A surface of charged side chains, exposed backbone and a few aliphatic groups poses a mixed problem: a binder must replace the hydrogen bonds that water supplies while burying what nonpolar area it can. Here the surface belonged to an archaeal polymerase nucleotidyl transferase domain-containing protein, and the binder was a 125-residue nanobody. All structures were models, and every verdict on binding was a prediction drawn from the modelled interface, with nothing measured.

Target: MEKRIRSSGRCFKLTDIHFKKPLTSDPIKDIIKELKSGLEKKYGSQLKSILLFGSYARGEETEDSDIDIAVILEDFDHACTEIERTGDIVSSLSLKFDTLISLVPIKEKDWLERKTTLISNIKRDGVVG

Starting nanobody: QVQLVESGGGLVQAGGSLRLSCAASGRADEIRVAGWFRQAPGKEREFVAAIRLSSGSTYYADSVKGRFTISRDNAKNTVYLQMNSLKPEDTAVYYCAAALEIPLDFDDYSHYAYWGQGTQVTVSS

Backbone model:
């Protein structure tokens, strides 16, 4: 089965096929640690936080579930640009751990001030890396 | 913003039981995780138990598994620690703690933004 590599967001259209067993909590911690380290190198002080959300954060993951990561950045112009900028980190980790990782960039101001359904769900259930 | 008040501590003989309570007030709806830590004289503060308030998922230190149970009553903004089969080694000040975000490591006290004043538990042999 071909491994799927995807940067999340609407800027990319990739064909993904993934039938792997959901990861245990130990591999999730390793993924989050490595992802945070790579993002710190790329963003420095612009990186404010990362959070695991979605099915993995709720313990509801299946073989087809993405590892959903919110990336809180001080600011940015276009989410697609940030997804492209992180594509090497995401593809490397997805291959290493045989999983699909989806990043969602969020501006710090929106994170602090907005009550969208997405942000509210992440604030309720998200696990801070 | 958030205030935490512990109660239920006291003196108990080894093998006995106590139930600690932690009542939250203020903006208690913002709390995501409640936990218990303890500190014996001359020792560092150590993790005891935590609960994710929305899901009810629980986490325990190995030293208390099977003896202690953390639970919650969200309607009362209160978290409980039922301590059974108490040992002299359980003697400590017990602190209630609250986190506004769910941490990756529940035993890392730096993730807990709010703390109670503590309640003494003394287990005599």
């Amino acid at each position: 089965m071909e491994k799927r590599i995807r940067s999340s967001g609407r800027c990319f259209k990739l064909t993904d096929i993934h039938f792997k067993k959901p990861l245990t909590s130990d591999p999730i911690k390793d993924i989050i640690k490595e992802l945070k380290s790579g993002l710190e190198k790329k963003y420095g002080s612009q990186l404010k936080s990362i959070l695991l959300f979605g099915s993995y954060a709720r313990g509801e993951e299946t073989e087809d579930s993405d590892i959903d990561i919110a990336v809180i950045l001080e600011d940015f112009d276009h989410a697609c640009t940030e997804i492209e900028r992180t594509g090497d980190i995401v593809s490397s980790l997805s291959l290493k751990f045989d999983t699909l990782i989806s990043l969602v960039p969020i501006k710090e101001k929106d994170w602090l001030e907005r009550k969208t359904t997405l942000i509210s769900n992440i604030k309720r259930d998200g696990v801070v890396g | 913003q958030v205030q935490l008040v512990e109660s239920g501590g006291g003196l108990v003989q080894a093998g006995g039981s106590l139930r600690l309570s932690c009542a939250a007030s203020g903006r208690a709806d913002e709390i995501r995780v409640a936990g218990w830590f303890r500190q014996a004289p001359g020792k560092e503060r150590e993790f005891v138990a935590a609960i994710r308030l929305s899901s009810g998922s629980t986490y325990y230190a190995d030293s208390v598994k099977g003896r202690f149970t953390i639970s919650r009553d969200n309607a009362k903004n209160t978290v409980y620690l039922q301590m059974n089969s108490l040992k002299p080694e359980d003697t400590a000040v017990y602190y209630c703690a609250a986190a506004l975000e769910i941490p990756l490591d529940f035993d890392d006290y730096s993730h807990y933004a709010y703390w109670g004043q503590g309640t003494q538990v003394t287990v005599s042999s």

Numbering ran sequentially along each chain, without an antibody scheme. The nanobody's CDR3 lay along the target's C-terminal residues, Asp125 to Val128, and reached the helix carrying Lys29 and Ile32. Binder Arg32 in CDR1 and Arg52 in CDR2 hydrogen-bonded to the target's backbone.

The first variant carried L104I. Binder Leu104 had packed against target Lys29, Ile32 and Val127 and shared a backbone hydrogen bond with Val128. Predicted affinity decreased. Isoleucine kept the bond but lost Ile32, probably because branching nearer the backbone left less bulk at its tip.

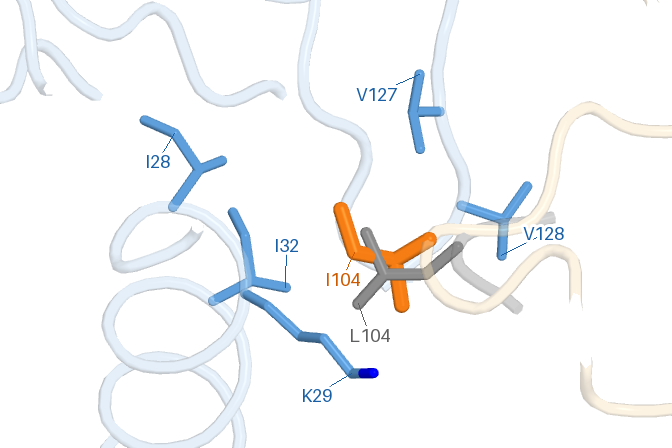
L104I beside target Lys29, Ile32 and Val127, with the old side chain gray, the new one orange and target residues blue. Only one of the repeated predictions is pictured each time, with dashes for its possible hydrogen bonds; the discussion ignores those that don't recur across predictions.

The next combined S54T, E101D and L104S. Besides the leucine, these replaced Ser54, which grazed target Arg124 and Asp125, and Glu101, which rested on Val128. Computed binding went down sharply, and no reliable pose emerged. Stripping nonpolar bulk from position 104 was a plausible cause, though not an isolated one.

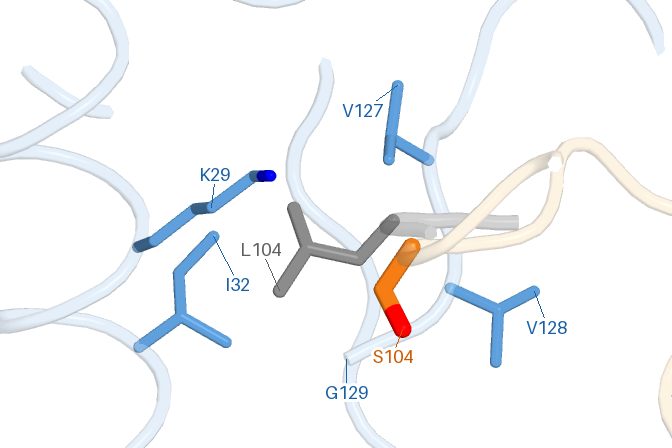
L104S, overlaid on the earlier pose, near target Lys29, Ile32 and Val127.

R32P, I102T and D105S came together. Binder Arg32 had bonded to the backbone of target Lys123 and leaned on Arg124. Ile102 had covered Asp125, Gly126 and Val127 while pairing backbones with Val128, and Asp105 had formed a salt bridge with Lys29. Predicted affinity was far lower, with no trustworthy placement. Hydrogen bonding, packing and charge pairing may all have suffered at once.

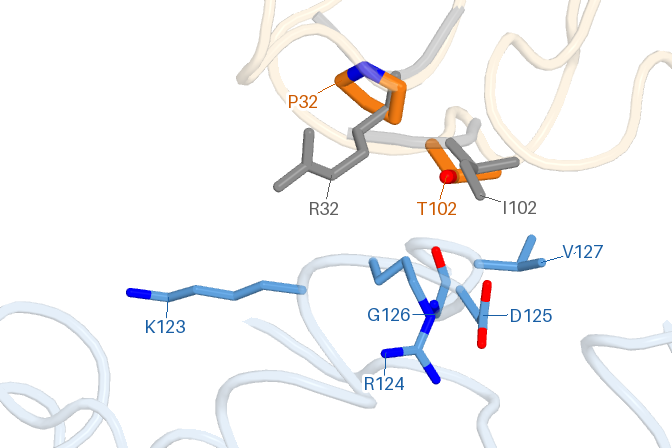
I102T and R32P, overlaid on the earlier pose, with target Lys123 to Val127.

I102Y alone then changed the residue lying over target Asp125 to Val127. This variant underperformed badly in silico and had no dependable pose. With the two backbones held close together, there was probably too little room for a ring.

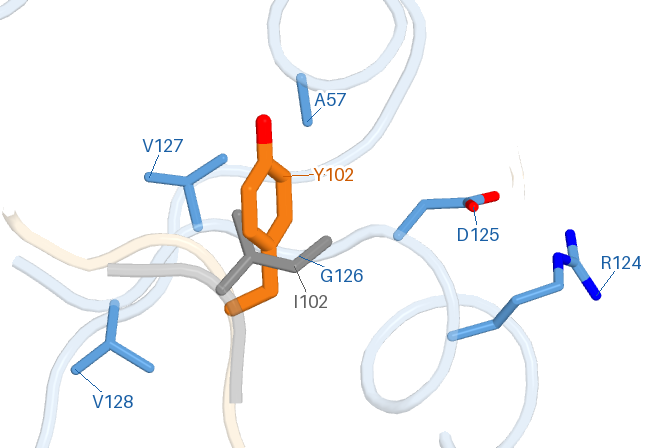
I102Y, overlaid on the earlier pose, with target Ala57 and Arg124 to Val128.

S54W, E101Y and I102V altered the light touch on target Arg124 and Asp125, the contact with Val128, and the packing over Asp125 to Val127, respectively. Computed binding went down. The pose was too uncertain for contacts to explain why.

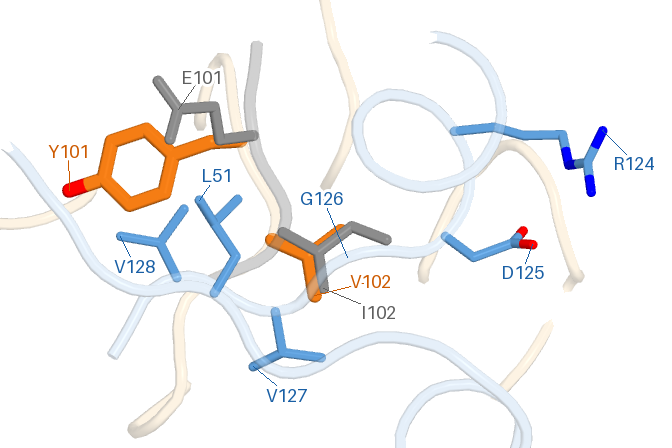
I102V and E101Y near target Leu51 and Arg124 to Val128.

Another variant joined R32Y and I102Y with P103L, replacing the arginine bonded to target Lys123, the isoleucine over Val127, and a proline that brushed Val127 and Val128. Predicted affinity decreased steeply, and the complex could not be placed reliably. Tyr102 had done comparable harm alone, so little could be learned about the other edits.

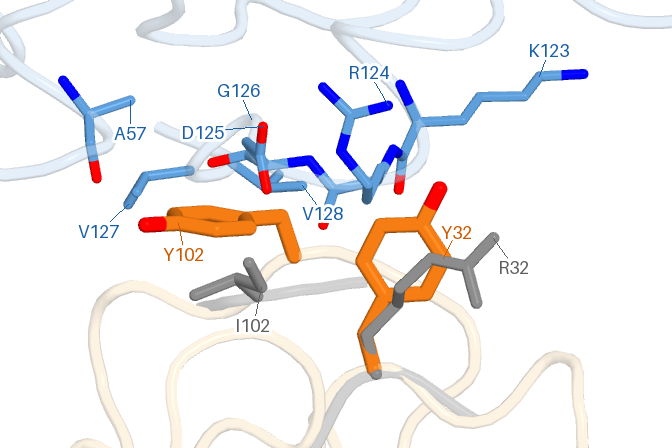
I102Y and R32Y, overlaid on the earlier pose, with target Ala57 and Lys123 to Val128.

S57I changed a CDR2 serine that had no steady contact with the target. Predicted affinity increased, and this variant became the running best. Ile57 packed against target Arg58, whose methylene chain and flat guanidinium face likely offered a surface that serine was too small to use.

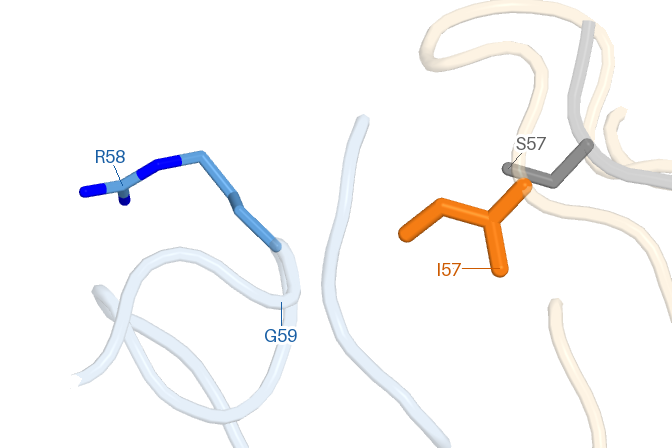
S57I beside target Arg58 and Gly59.

On that background came R52K, I57Y and L104K. Binder Arg52 had bonded to the backbone of target Ala57 and Asp125, Ile57 had touched Arg58, and Leu104 now also reached Lys33. Computed binding fell a long way, leaving no credible pose. Lysine might have struggled to span two backbone acceptors as arginine did, and at 104 it would have brought positive charge near target lysines.

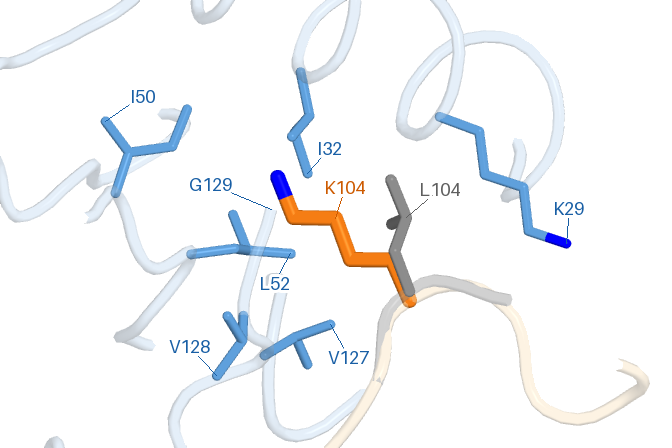
L104K, overlaid on the earlier pose, near target Lys29, Ile32, Leu52 and Val127.

R52N, L53W and L104F replaced the same bridging arginine, a neighbouring leucine without steady contacts, and the leucine between the target's helix and Val127. Predicted affinity was much lower, and the pose was unresolved. Losing Arg52 was a reasonable suspect, but any of the three could have contributed.

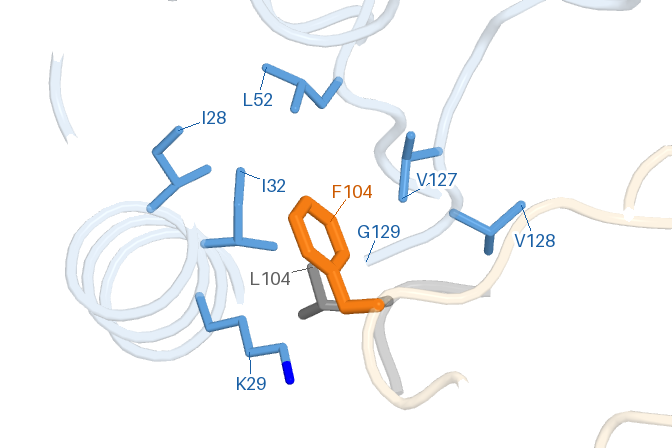
L104F among target Ile28, Lys29, Ile32, Leu52 and Val127 to Gly129.

I102V was next tested by itself, at the position covering target Asp125, Gly126 and Val127. It underperformed the running best in silico. Valine retained Val127 and the backbone bond to Val128 but lost Asp125 and Gly126, suggesting that isoleucine's extra carbon filled useful space.

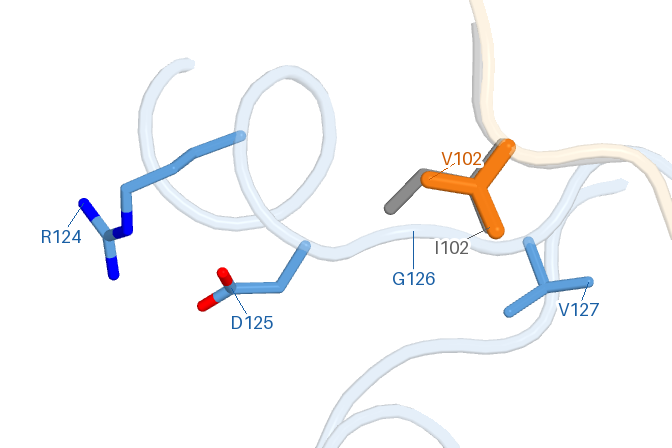
I102V beside target Arg124 to Val127.

S54L, L104V and D105E involved the serine near target Arg124 and Asp125, the leucine against the helix, and the aspartate then paired with both Lys29 and Lys33. Computed binding went down. Leu54 only skimmed Arg124, Val104 lost Lys33, and Glu105 merely grazed Lys29. Glutamate kept the charge, but its extra length may have misplaced the carboxylate.

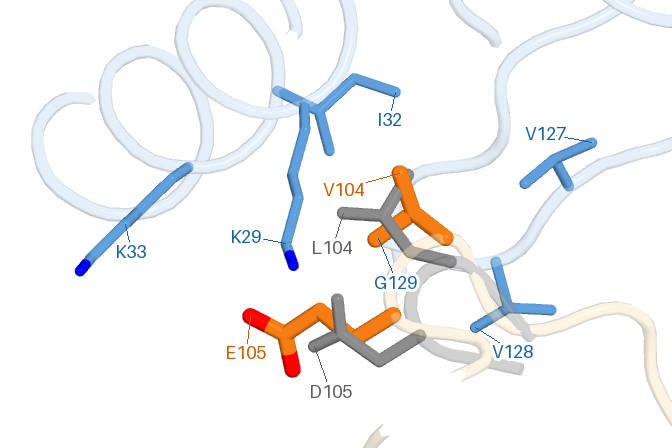
L104V and D105E near target Lys29, Ile32, Lys33 and Val127.

S54Y, S55V and P103Y followed. Ser54 had lightly touched target Arg124 and Asp125, Ser55 had no steady partner, and Pro103 had skirted Val127 and Val128. The variant outperformed the running best in silico and took its place. Tyr54 packed on Arg124, Val55 on Arg58 and Tyr103 on Val128. Together these contacts apparently outweighed the loss of the backbone bond between binder Leu104 and target Val128.

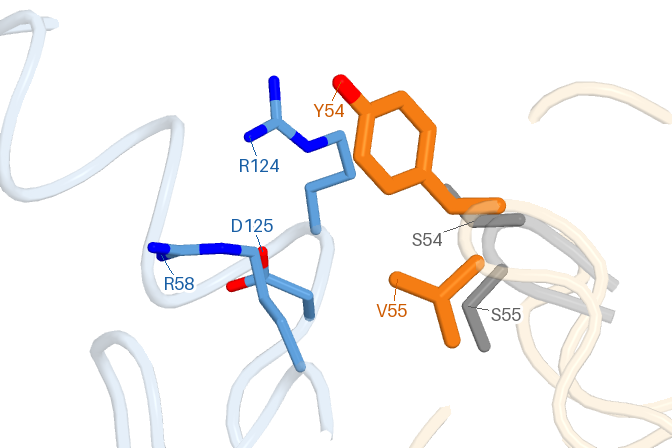
S54Y and S55V with target Arg58, Arg124 and Asp125.

Next were A34M, L104F and H111Y. Of the old residues, only Leu104 had held steady contacts, with target Lys29, Ile32 and Val127. Predicted affinity was higher, and all three edits were carried forward. Phe104 kept those partners and added Ile28, Leu52, Val128 and Gly129, while Met34 and Tyr111 made no lasting contact. Fuller occupation of a largely nonpolar pocket was the likeliest reason, though the edit was never isolated. Its earlier poor showing may have reflected its companions or the different background.

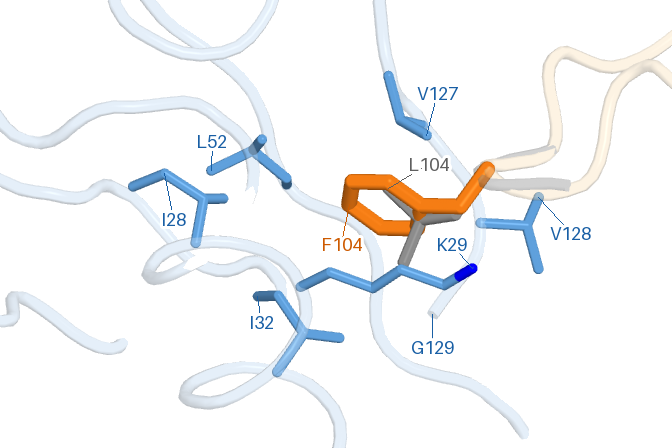
L104F with target Ile28, Lys29, Ile32, Leu52 and Val127 to Gly129.

G56D, D107Y and S110K changed three binder residues that lacked steady target contacts. Predicted affinity decreased. Tyr107 just brushed Lys29 and the others stayed clear, so the contacts did not explain the result.

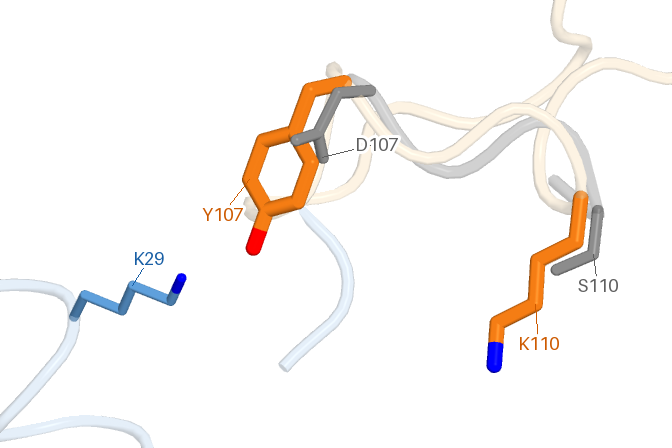
D107Y and S110K with target Lys29.

I102V, D105E and D107Y revisited the isoleucine over target Asp125 to Val127, the aspartate paired with Lys29, and the unengaged Asp107. Computed binding went down heavily. Tyr107 hydrogen-bonded to Lys29, but Glu105 lost the salt bridge and Val102 again gave up Asp125 and Gly126. The new bond seemingly could not repay those losses.

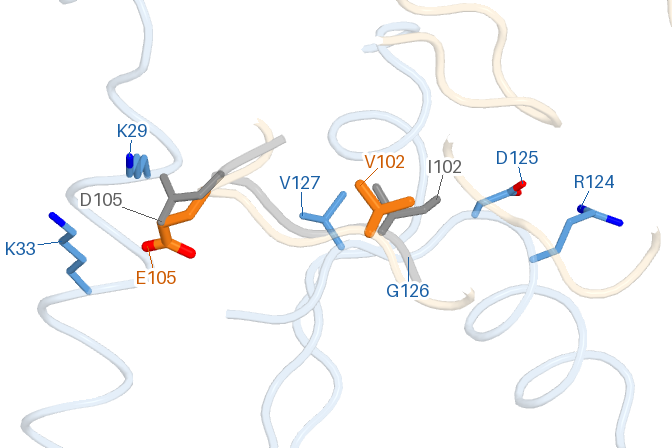
I102V and D105E with target Lys29, Lys33 and Arg124 to Val127.

The best design overall carried A34M, S54Y, S55V, S57I, P103Y, L104F and H111Y. Its predicted affinity was far higher than the start's, and its interface was modelled with confidence. Target Arg58 now met Val55, with Ile57 no longer among the steady contacts.

Final nanobody: QVQLVESGGGLVQAGGSLRLSCAASGRADEIRVMGWFRQAPGKEREFVAAIRLYVGITYYADSVKGRFTISRDNAKNTVYLQMNSLKPEDTAVYYCAAALEIYFDFDDYSYYAYWGQGTQVTVSS

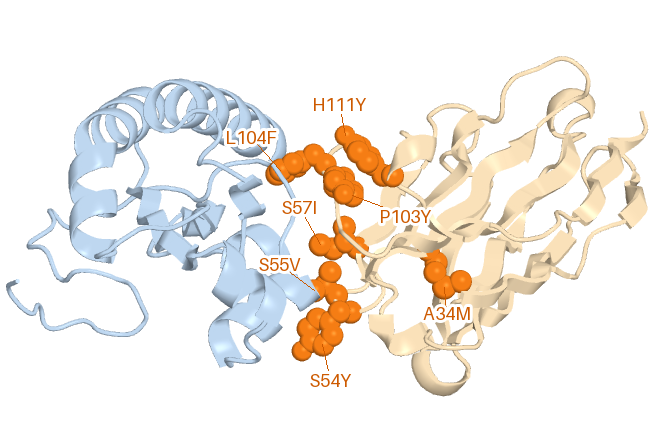
The final complex, with the target pale blue, the binder pale orange and the side chains that differ from the start as orange spheres.

The predictions favored a binder anchored by CDR3. That meant isoleucine at 102, fitted over target Asp125 to Val127 and backbone-bonded to Val128; a large hydrophobe, phenylalanine in the best design, at 104 in the pocket by Ile32 and Leu52; and aspartate at 105 facing Lys29. Binder Arg32 and Arg52 supplied hydrogen bonds to the target's backbone, and replacing either, always alongside other edits, accompanied large predicted losses. Around this core, the models favored aromatic or branched nonpolar side chains: tyrosine at 54 against Arg124, valine at 55 or isoleucine at 57 against Arg58, and tyrosine at 103 against Val128. The clearest things to avoid were tyrosine or valine at 102 and isoleucine at 104. On the weaker evidence of combined edits, the predictions also disfavored small or charged residues at 104 and glutamate at 105.